# Shaping a minibinder against a type 12 methyltransferase

The target is a type 12 methyltransferase from Alphaproteobacteria, possibly a single domain of the protein.

Target sequence: MELPFLSDRDFFENCPPQTLCSVCGSNEIRPFMLVGDKYYWTCNVCKARILSCKHWLSEEEELKYYQTHQNISSDPAYQKFAAQLALPILDKLVPNSSGLDFGCGPDSALSAILRQHGHNMTLYDPFFFPAKNSLKKTYDFIVCSEAAEHFHQPAKEFKKFNSLLNENGWLGIMTNFQTENARFKNWHYRRDPTHIVFYRKETFEVIGKQFRWTAYFPSRNVVIFQKI

Starting binder, 81 residues: MLSPKERRRIDKFMSHYDEAKKKFPGFTLSLDGEQDLSGMSPEEQGYVRYLRFFFEYLMESAPPGNRPIIAEQLREMIRAR

Modelled complex:
């Protein structure tokens, strides 16, 4: 059993109710922690940590924040970072696979790497590449890097991924996994105002079971699923 | 006599109860006894769990002498809904 922080008695006075886990749909959601002025929930089933919707930015505020992150796909440092997901998923793919980069941002190093290895990449991002046609076909694989922590409705997005994957297709997700509760307060990843959902390895194991995806964990911040 | 803070907490509890009742007209809640969850959707059960945690918080936060008063007031307000 993981030792959660003691419940903060201000939670029930200051937060709208969270009746379901937004990740796994369980009703075993409860207060987790107050950090500064920010309230977090946890799910007793999947162990996700979830920022109260009280603190969510508007779409306009989110976009302004994303526009301050100017990643250039040719930057070697960003390519090295993207390789953390690209390399493990390349190890699984057959040649000339069709892929979706979900939440790709304005200039995806991840898609650039995957294209250099011969794969056909479609880009989707609700702000930068919002064309809905990308969500009307199926793919041999999906990559979701630095995006899942921003999902307002993660369960809905994972259901969408399942419907977009061909049989035996692959889903790669990169996000910083939450580990020790004692480190949560001082964790830089928590401090980003656009980060809503903090996933653990256990969280992805539950997601995998719900969709009957086989899960592989090639590194501490990457999960690779295969739809069967 | 209940403090202004305790009264605000009761009012906040009831606002969440009213939200559940509005969404689920047959919604029932037992504050601390057995609760029949059969026939409830996951969201409806989520309201039950949330409100029971909130009740535990109210009891834990109140002076011992006020605990029966708060509990009875909540039961009366629920019955009146």
């Amino acid at each position: 059993m993981e030792l959660p922080f003691l419940s903060d008695r201000d939670f029930f006075e200051n937060c709208p109710p969270q009746t379901l886990c937004s990740v796994c749909g369980s009703n075993e959601i409860r207060p987790f922690m107050l950090v500064g002025d920010k309230y977090y929930w946890t799910c007793n089933v999947c162990k996700a940590r979830i920022l109260s919707c009280k603190h969510w930015l508007s779409e306009e505020e989110e976009l302004k924040y994303y526009q301050t992150h100017q990643n250039i796909s040719s930057d070697p440092a960003y390519q090295k970072f993207a390789a953390q997901l690209a390399l493990p998923i390349l190890d699984k793919l057959v040649p000339n696979s069709s892929g979706l980069d979900f939440g790709c941002g304005p200039d995806s190093a991840l898609s650039a790497i995957l294209r250099q290895h011969g794969h056909n990449m479609t880009l989707y991002d609700p702000f930068f590449f919002p064309a809905k046609n990308s969500l009307k076909k199926t793919y041999d694989f999906i990559v979701c890097s630095e995006a899942a922590e921003h999902f307002h409705q993660p369960a809905k997005e994972f259901k969408k991924f399942n419907s977009l994957l061909n049989e035996n297709g692959w889903l790669g997700i990169m996000t910083n996994f939450q580990t020790e509760n004692a480190r949560f307060k001082n964790w830089h990843y928590r401090r980003d105002p656009t980060h809503i959902v903090f996933y653990r390895k256990e969280t992805f194991e539950v997601i995998g079971k719900q969709f009957r995806w086989t899960a592989y964990f090639p590194s501490r911040n990457v999960v690779i699923f295969q739809k069967i | 006599m209940l403090s202004p803070k305790e009264r605000r907490r009761i009012d906040k509890f009831m606002s969440h109860y009213d939200e559940a009742k509005k969404k689920f007209p047959g919604f029932t809640l037992s504050l601390d006894g057995e609760q029949d969850l059969s026939g409830m959707s996951p969201e409806e059960q989520g309201y039950v769990r949330y409100l029971r945690f909130f009740f535990e918080y109210l009891m834990e936060s109140a002076p011992p002498g006020n605990r029966p008063i708060i509990a009875e007031q909540l039961r009366e307000m629920i019955r009146a809904r």

The site lies near the target's N-terminus. It includes helical F12 and E13, a loop running through P16, P17, T19 and L20, and nearby N27 and R30. The binder meets it with helices 1 and 2. Every structure and every change in binding described here is a computed prediction, not a measurement.

## 1. Positions 16 and 53

The first candidate changes H to W at position 16 and F to L at position 53. In helix 1, H16 rests on target P17; in helix 2, F53 lies against target F12 and R30.

The predicted verdict is improved binding, and both edits carry forward. W16 covers target P16 and P17 and hydrogen-bonds to the F12 backbone, while L53 keeps the F12 contact. Elsewhere, binder K5 gains a salt bridge to target D10, and binder Y57 reaches target F5. A broad aromatic ring plausibly suits the prolines, but neither edit can be credited alone.

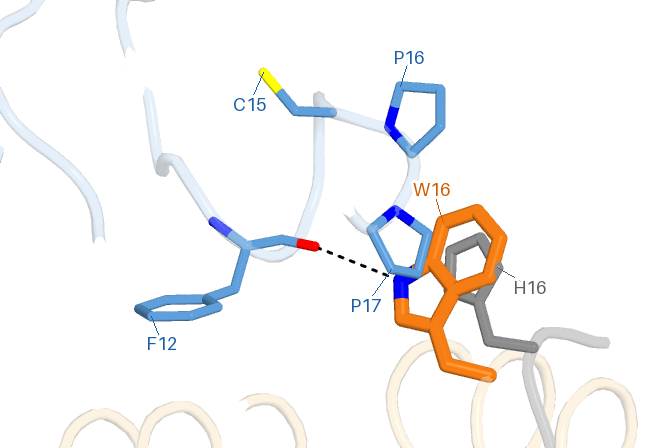
H to W at position 16, with the old side chain gray, the new one orange, and target F12, C15, P16 and P17 blue. Throughout, dashed lines are the polar contacts of just the one model drawn; the description keeps to bonds found in a majority of the models.

## 2. Position 46

The edit is G to L at position 46 in helix 2, where glycine grazes target T19 and N27.

Owing to this edit, the modelled complex weakens sharply, and no reliable binding arrangement emerges. Glycine probably lets the helix approach more closely than leucine allows.

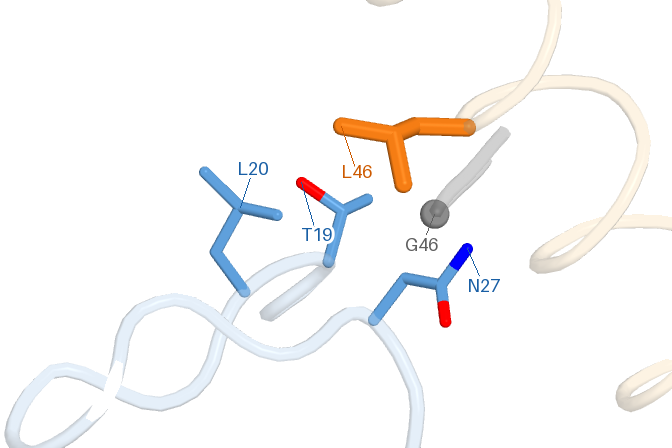
G to L at position 46, beside target T19, L20 and N27.

## 3. Position 49

Next comes R to A at position 49 in helix 2. The arginine leans on target N27.

This candidate is predicted to associate more readily than the best design so far, and replaces it. A49 still touches N27, although binder E43, Q45 and Y57 lose their contacts with target L20, N27 and F5, respectively. The contacts do not explain the gain; a short side chain may simply fit more comfortably.

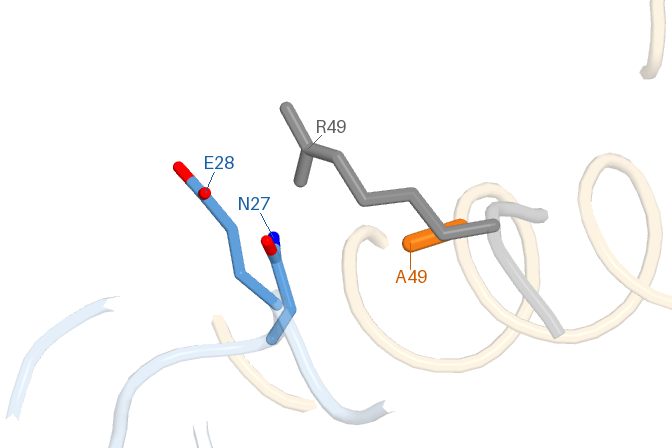
R to A at position 49, near target N27 and E28.

## 4. Position 58

The edit is L to I at position 58, a helix 2 residue with no lasting target contact.

With isoleucine, predicted binding holds steady, and L58 stays. The new side chain also makes no regular contact, so the exchange probably matters little to the interface.

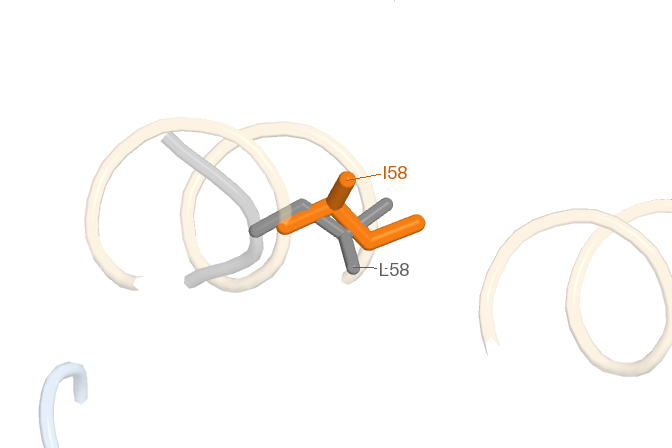
L to I at position 58, with no target residue close enough to draw.

## 5. Position 47

This candidate changes Y to W at position 47 in helix 2. The tyrosine sits against target T19.

Its predicted engagement with the target intensifies, making it the best design so far. W47 keeps T19 and also reaches P17, suggesting that the larger ring covers more of this loop.

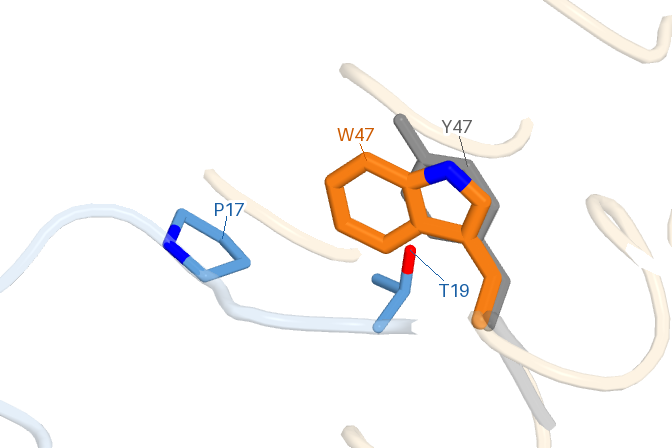
Y to W at position 47, with target P17 and T19.

## 6. Position 9

The edit is R to D at position 9 in helix 1. The binder's arginine packs against target E13 and forms a salt bridge with it, but also lies near the target's own positive R9.

The computed verdict is steady binding, so arginine remains. D9 gives up the bridge and brings negative charge near E13. Since the reversal is tolerated, the bridge probably adds little overall.

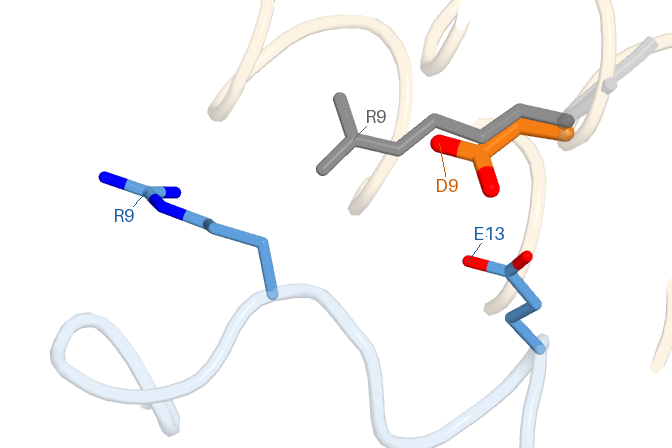
R to D at position 9, facing target R9 and E13.

## 7. Positions 5 and 50

Here the edits are K to E at position 5 and Y to F at position 50. K5, in helix 1, now only brushes target E13; Y50, in helix 2, contacts target F12, P17 and T19.

Owing to the pair, the modelled complex weakens, and neither edit is kept. E5 makes no stable contact, and F50 retains F12 and P17 but loses T19. Binder W16 regains its intermittent hydrogen bond to the target's F12 backbone. Either the missing hydroxyl or the added negative charge could be responsible.

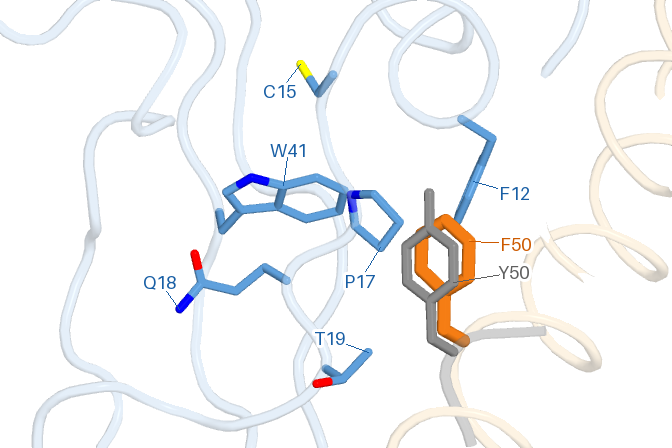
Y to F at position 50, among target F12, P17, T19 and W41.

## 8. Positions 56 and 60

Two helix 2 residues change: E to D at position 56 and E to L at position 60. E56 skims target R30, and E60 skims target M1 and L6.

This candidate is expected to associate about as readily as the best design so far, which stands. D56 grazes target M1, while L60 settles against target L3. These contacts appear peripheral.

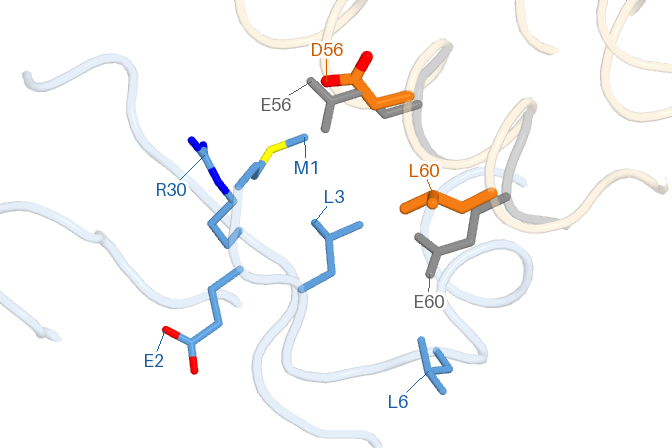
E to D at position 56 and E to L at position 60, near target M1, L3, L6 and R30.

## 9. Position 9

The edit is R to Y at position 9, replacing the binder's salt-bridge partner for target E13.

With tyrosine, predicted binding is essentially unchanged, and arginine stays. Y9 lies against E13 and hydrogen-bonds to target D10 and the backbone of target R9. Positive, negative and aromatic side chains all fare alike, suggesting a permissive position.

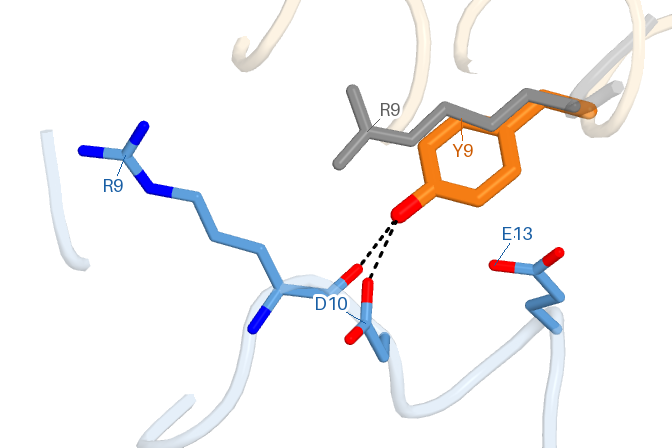
R to Y at position 9, with target R9, D10 and E13.

## 10. Position 43

This candidate changes E to D at position 43 in helix 2, where glutamate scarcely reaches target L20.

Its engagement is predicted to remain steady, and the edit is set aside. D43 keeps the same charge and marginal contact, which probably explains the similarity.

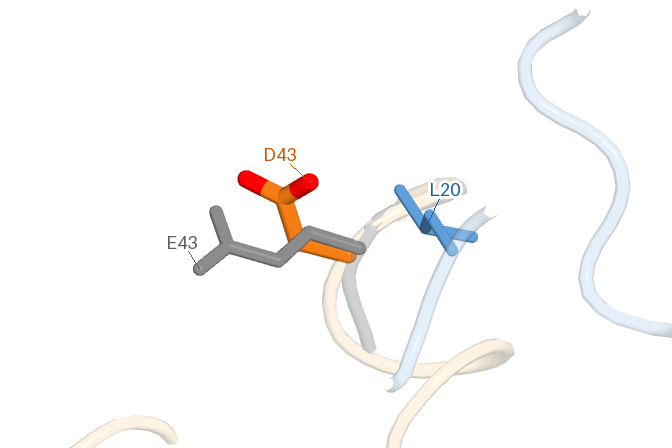
E to D at position 43, beside target L20.

## 11. Position 46

The edit is G to Q at position 46. The glycine lies just within reach of target T19, L20 and N27.

The predicted verdict is far worse binding, with no dependable placement on the target. Polar glutamine fares like nonpolar leucine, pointing to lack of room as the likely cause.

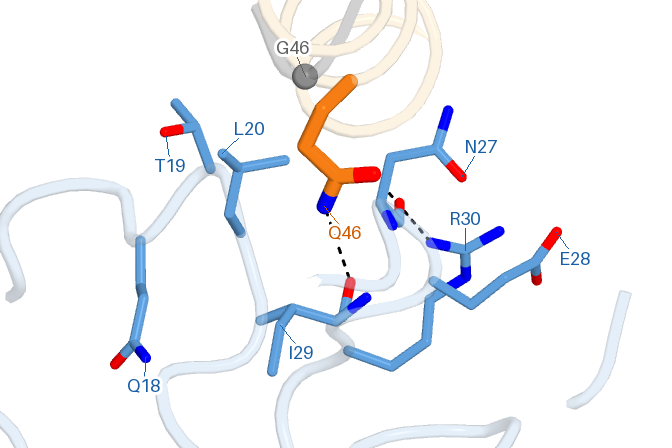
G to Q at position 46, with target T19, L20, N27 and their neighbours.

## 12. Position 49

Next is A to L at position 49, where alanine rests on target N27.

Owing to this edit, the computed complex weakens greatly, and alanine stays. L49 still meets N27, and binder E43 and Q45 recover their contacts with target L20 and N27, but binder Y50 loses target T19. Branched leucine may disturb the helix's seating, whereas the original, flexible arginine could partly bend aside.

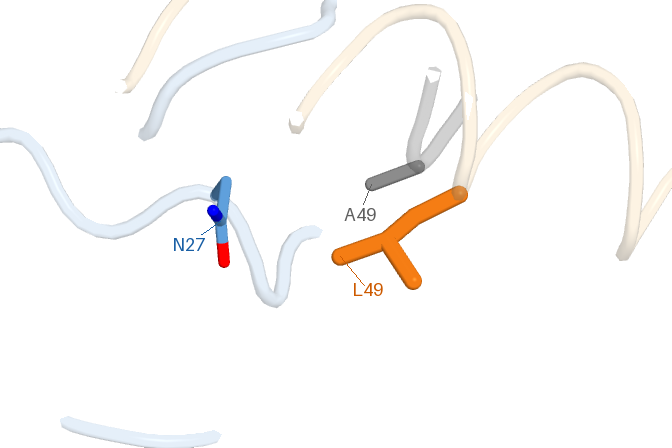
A to L at position 49, next to target N27.

## 13. Position 50

The edit is Y to E at position 50, whose ring spans target F12, P17 and T19.

This candidate is predicted to associate far less readily than the best design so far, and finds no convincing pose. Glutamate presumably removes the ring's packing and puts a charge against a largely nonpolar patch.

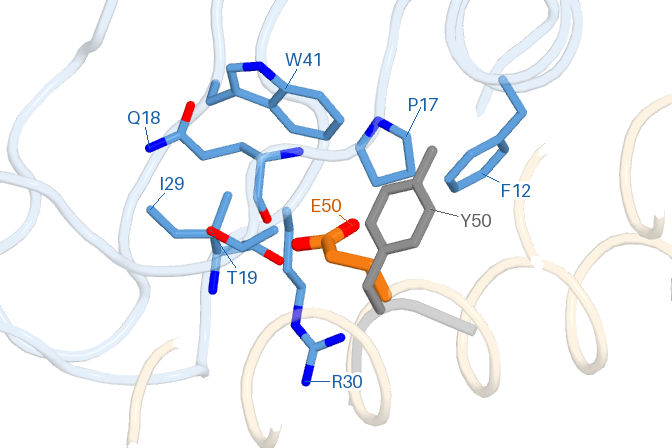
Y to E at position 50, among target F12, P17, T19, R30 and W41.

## 14. Position 42

This candidate changes P to W at position 42 in helix 2. The proline only lightly touches target L20.

With tryptophan, predicted binding weakens markedly, so proline remains. The binder shifts position, and W42 lands on target M33 and K185. The bulky ring may be incompatible with the earlier arrangement.

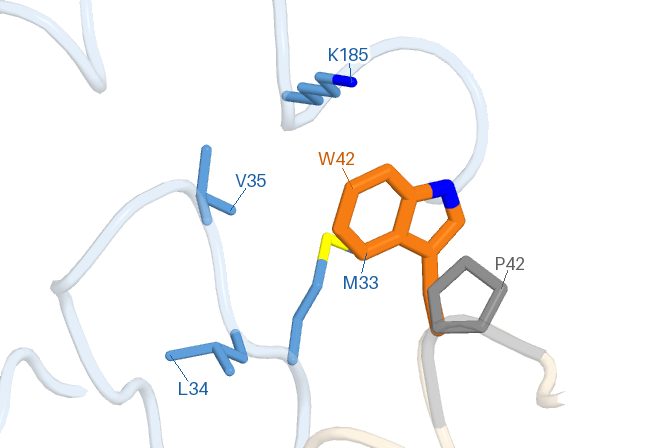
P to W at position 42, with the old binder laid onto the new pose near target M33, L34, V35 and K185.

## 15. Positions 54 and 57

The edits are F to Y at position 54 and Y to H at position 57. Both original helix 2 residues press on target F12.

Predicted engagement remains about the same, and neither edit is adopted. Y54 keeps F12 and adds packing and a hydrogen bond with target E13. H57 contacts target D8, R9 and F12, hydrogen-bonding to that arginine's backbone. The new polar bonds may only repay the cost of displacing water.

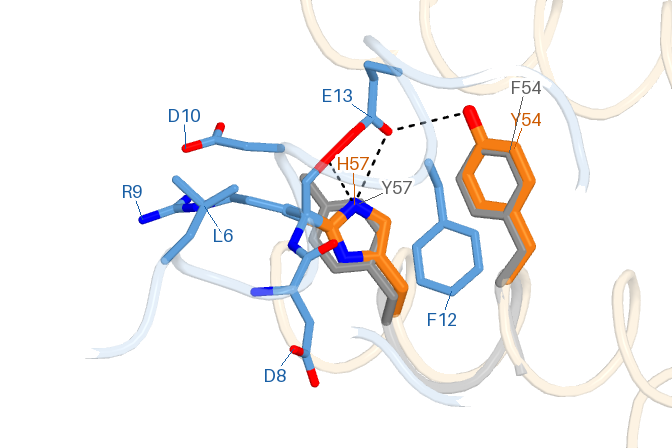
F to Y at position 54 and Y to H at position 57, near target D8, R9, F12 and E13.

## What this target wants from a binder

Candidate 5 is the best overall. It carries W16, W47, A49 and L53, has a confidently modelled interface, and is predicted to bind far better than the start.

Final binder: MLSPKERRRIDKFMSWYDEAKKKFPGFTLSLDGEQDLSGMSPEEQGWVAYLRLFFEYLMESAPPGNRPIIAEQLREMIRAR

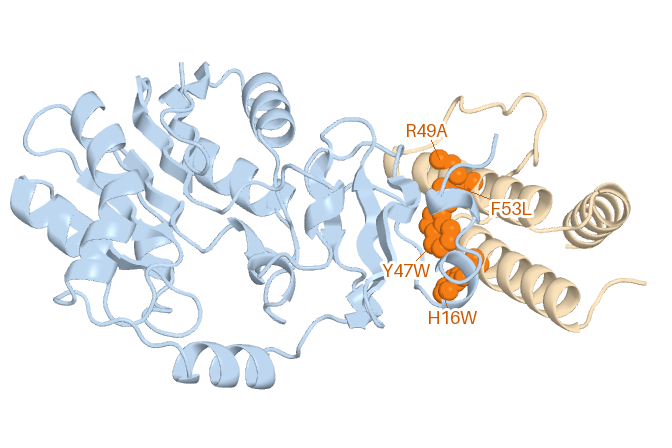
The final complex, with the target pale blue, the binder pale orange, and side chains that differ from the start as orange spheres.

The predictions favor broad rings against the target's proline-containing loop: binder W47 on P17 and T19, and W16 on P16 and P17, though W16 was introduced only together with L53. Binder Y50 links that loop to target F12, which binder L53, F54 and Y57 surround with nonpolar surface.

They also favor small residues facing target N27: glycine at binder position 46 and alanine at 49. Larger side chains there, glutamate at 50 and tryptophan at 42 are best avoided. Binder positions 9, 43, 56, 58 and 60 tolerate the edits tried, and extra hydrogen bonds around target R9 and E13 bring no clear predicted gain.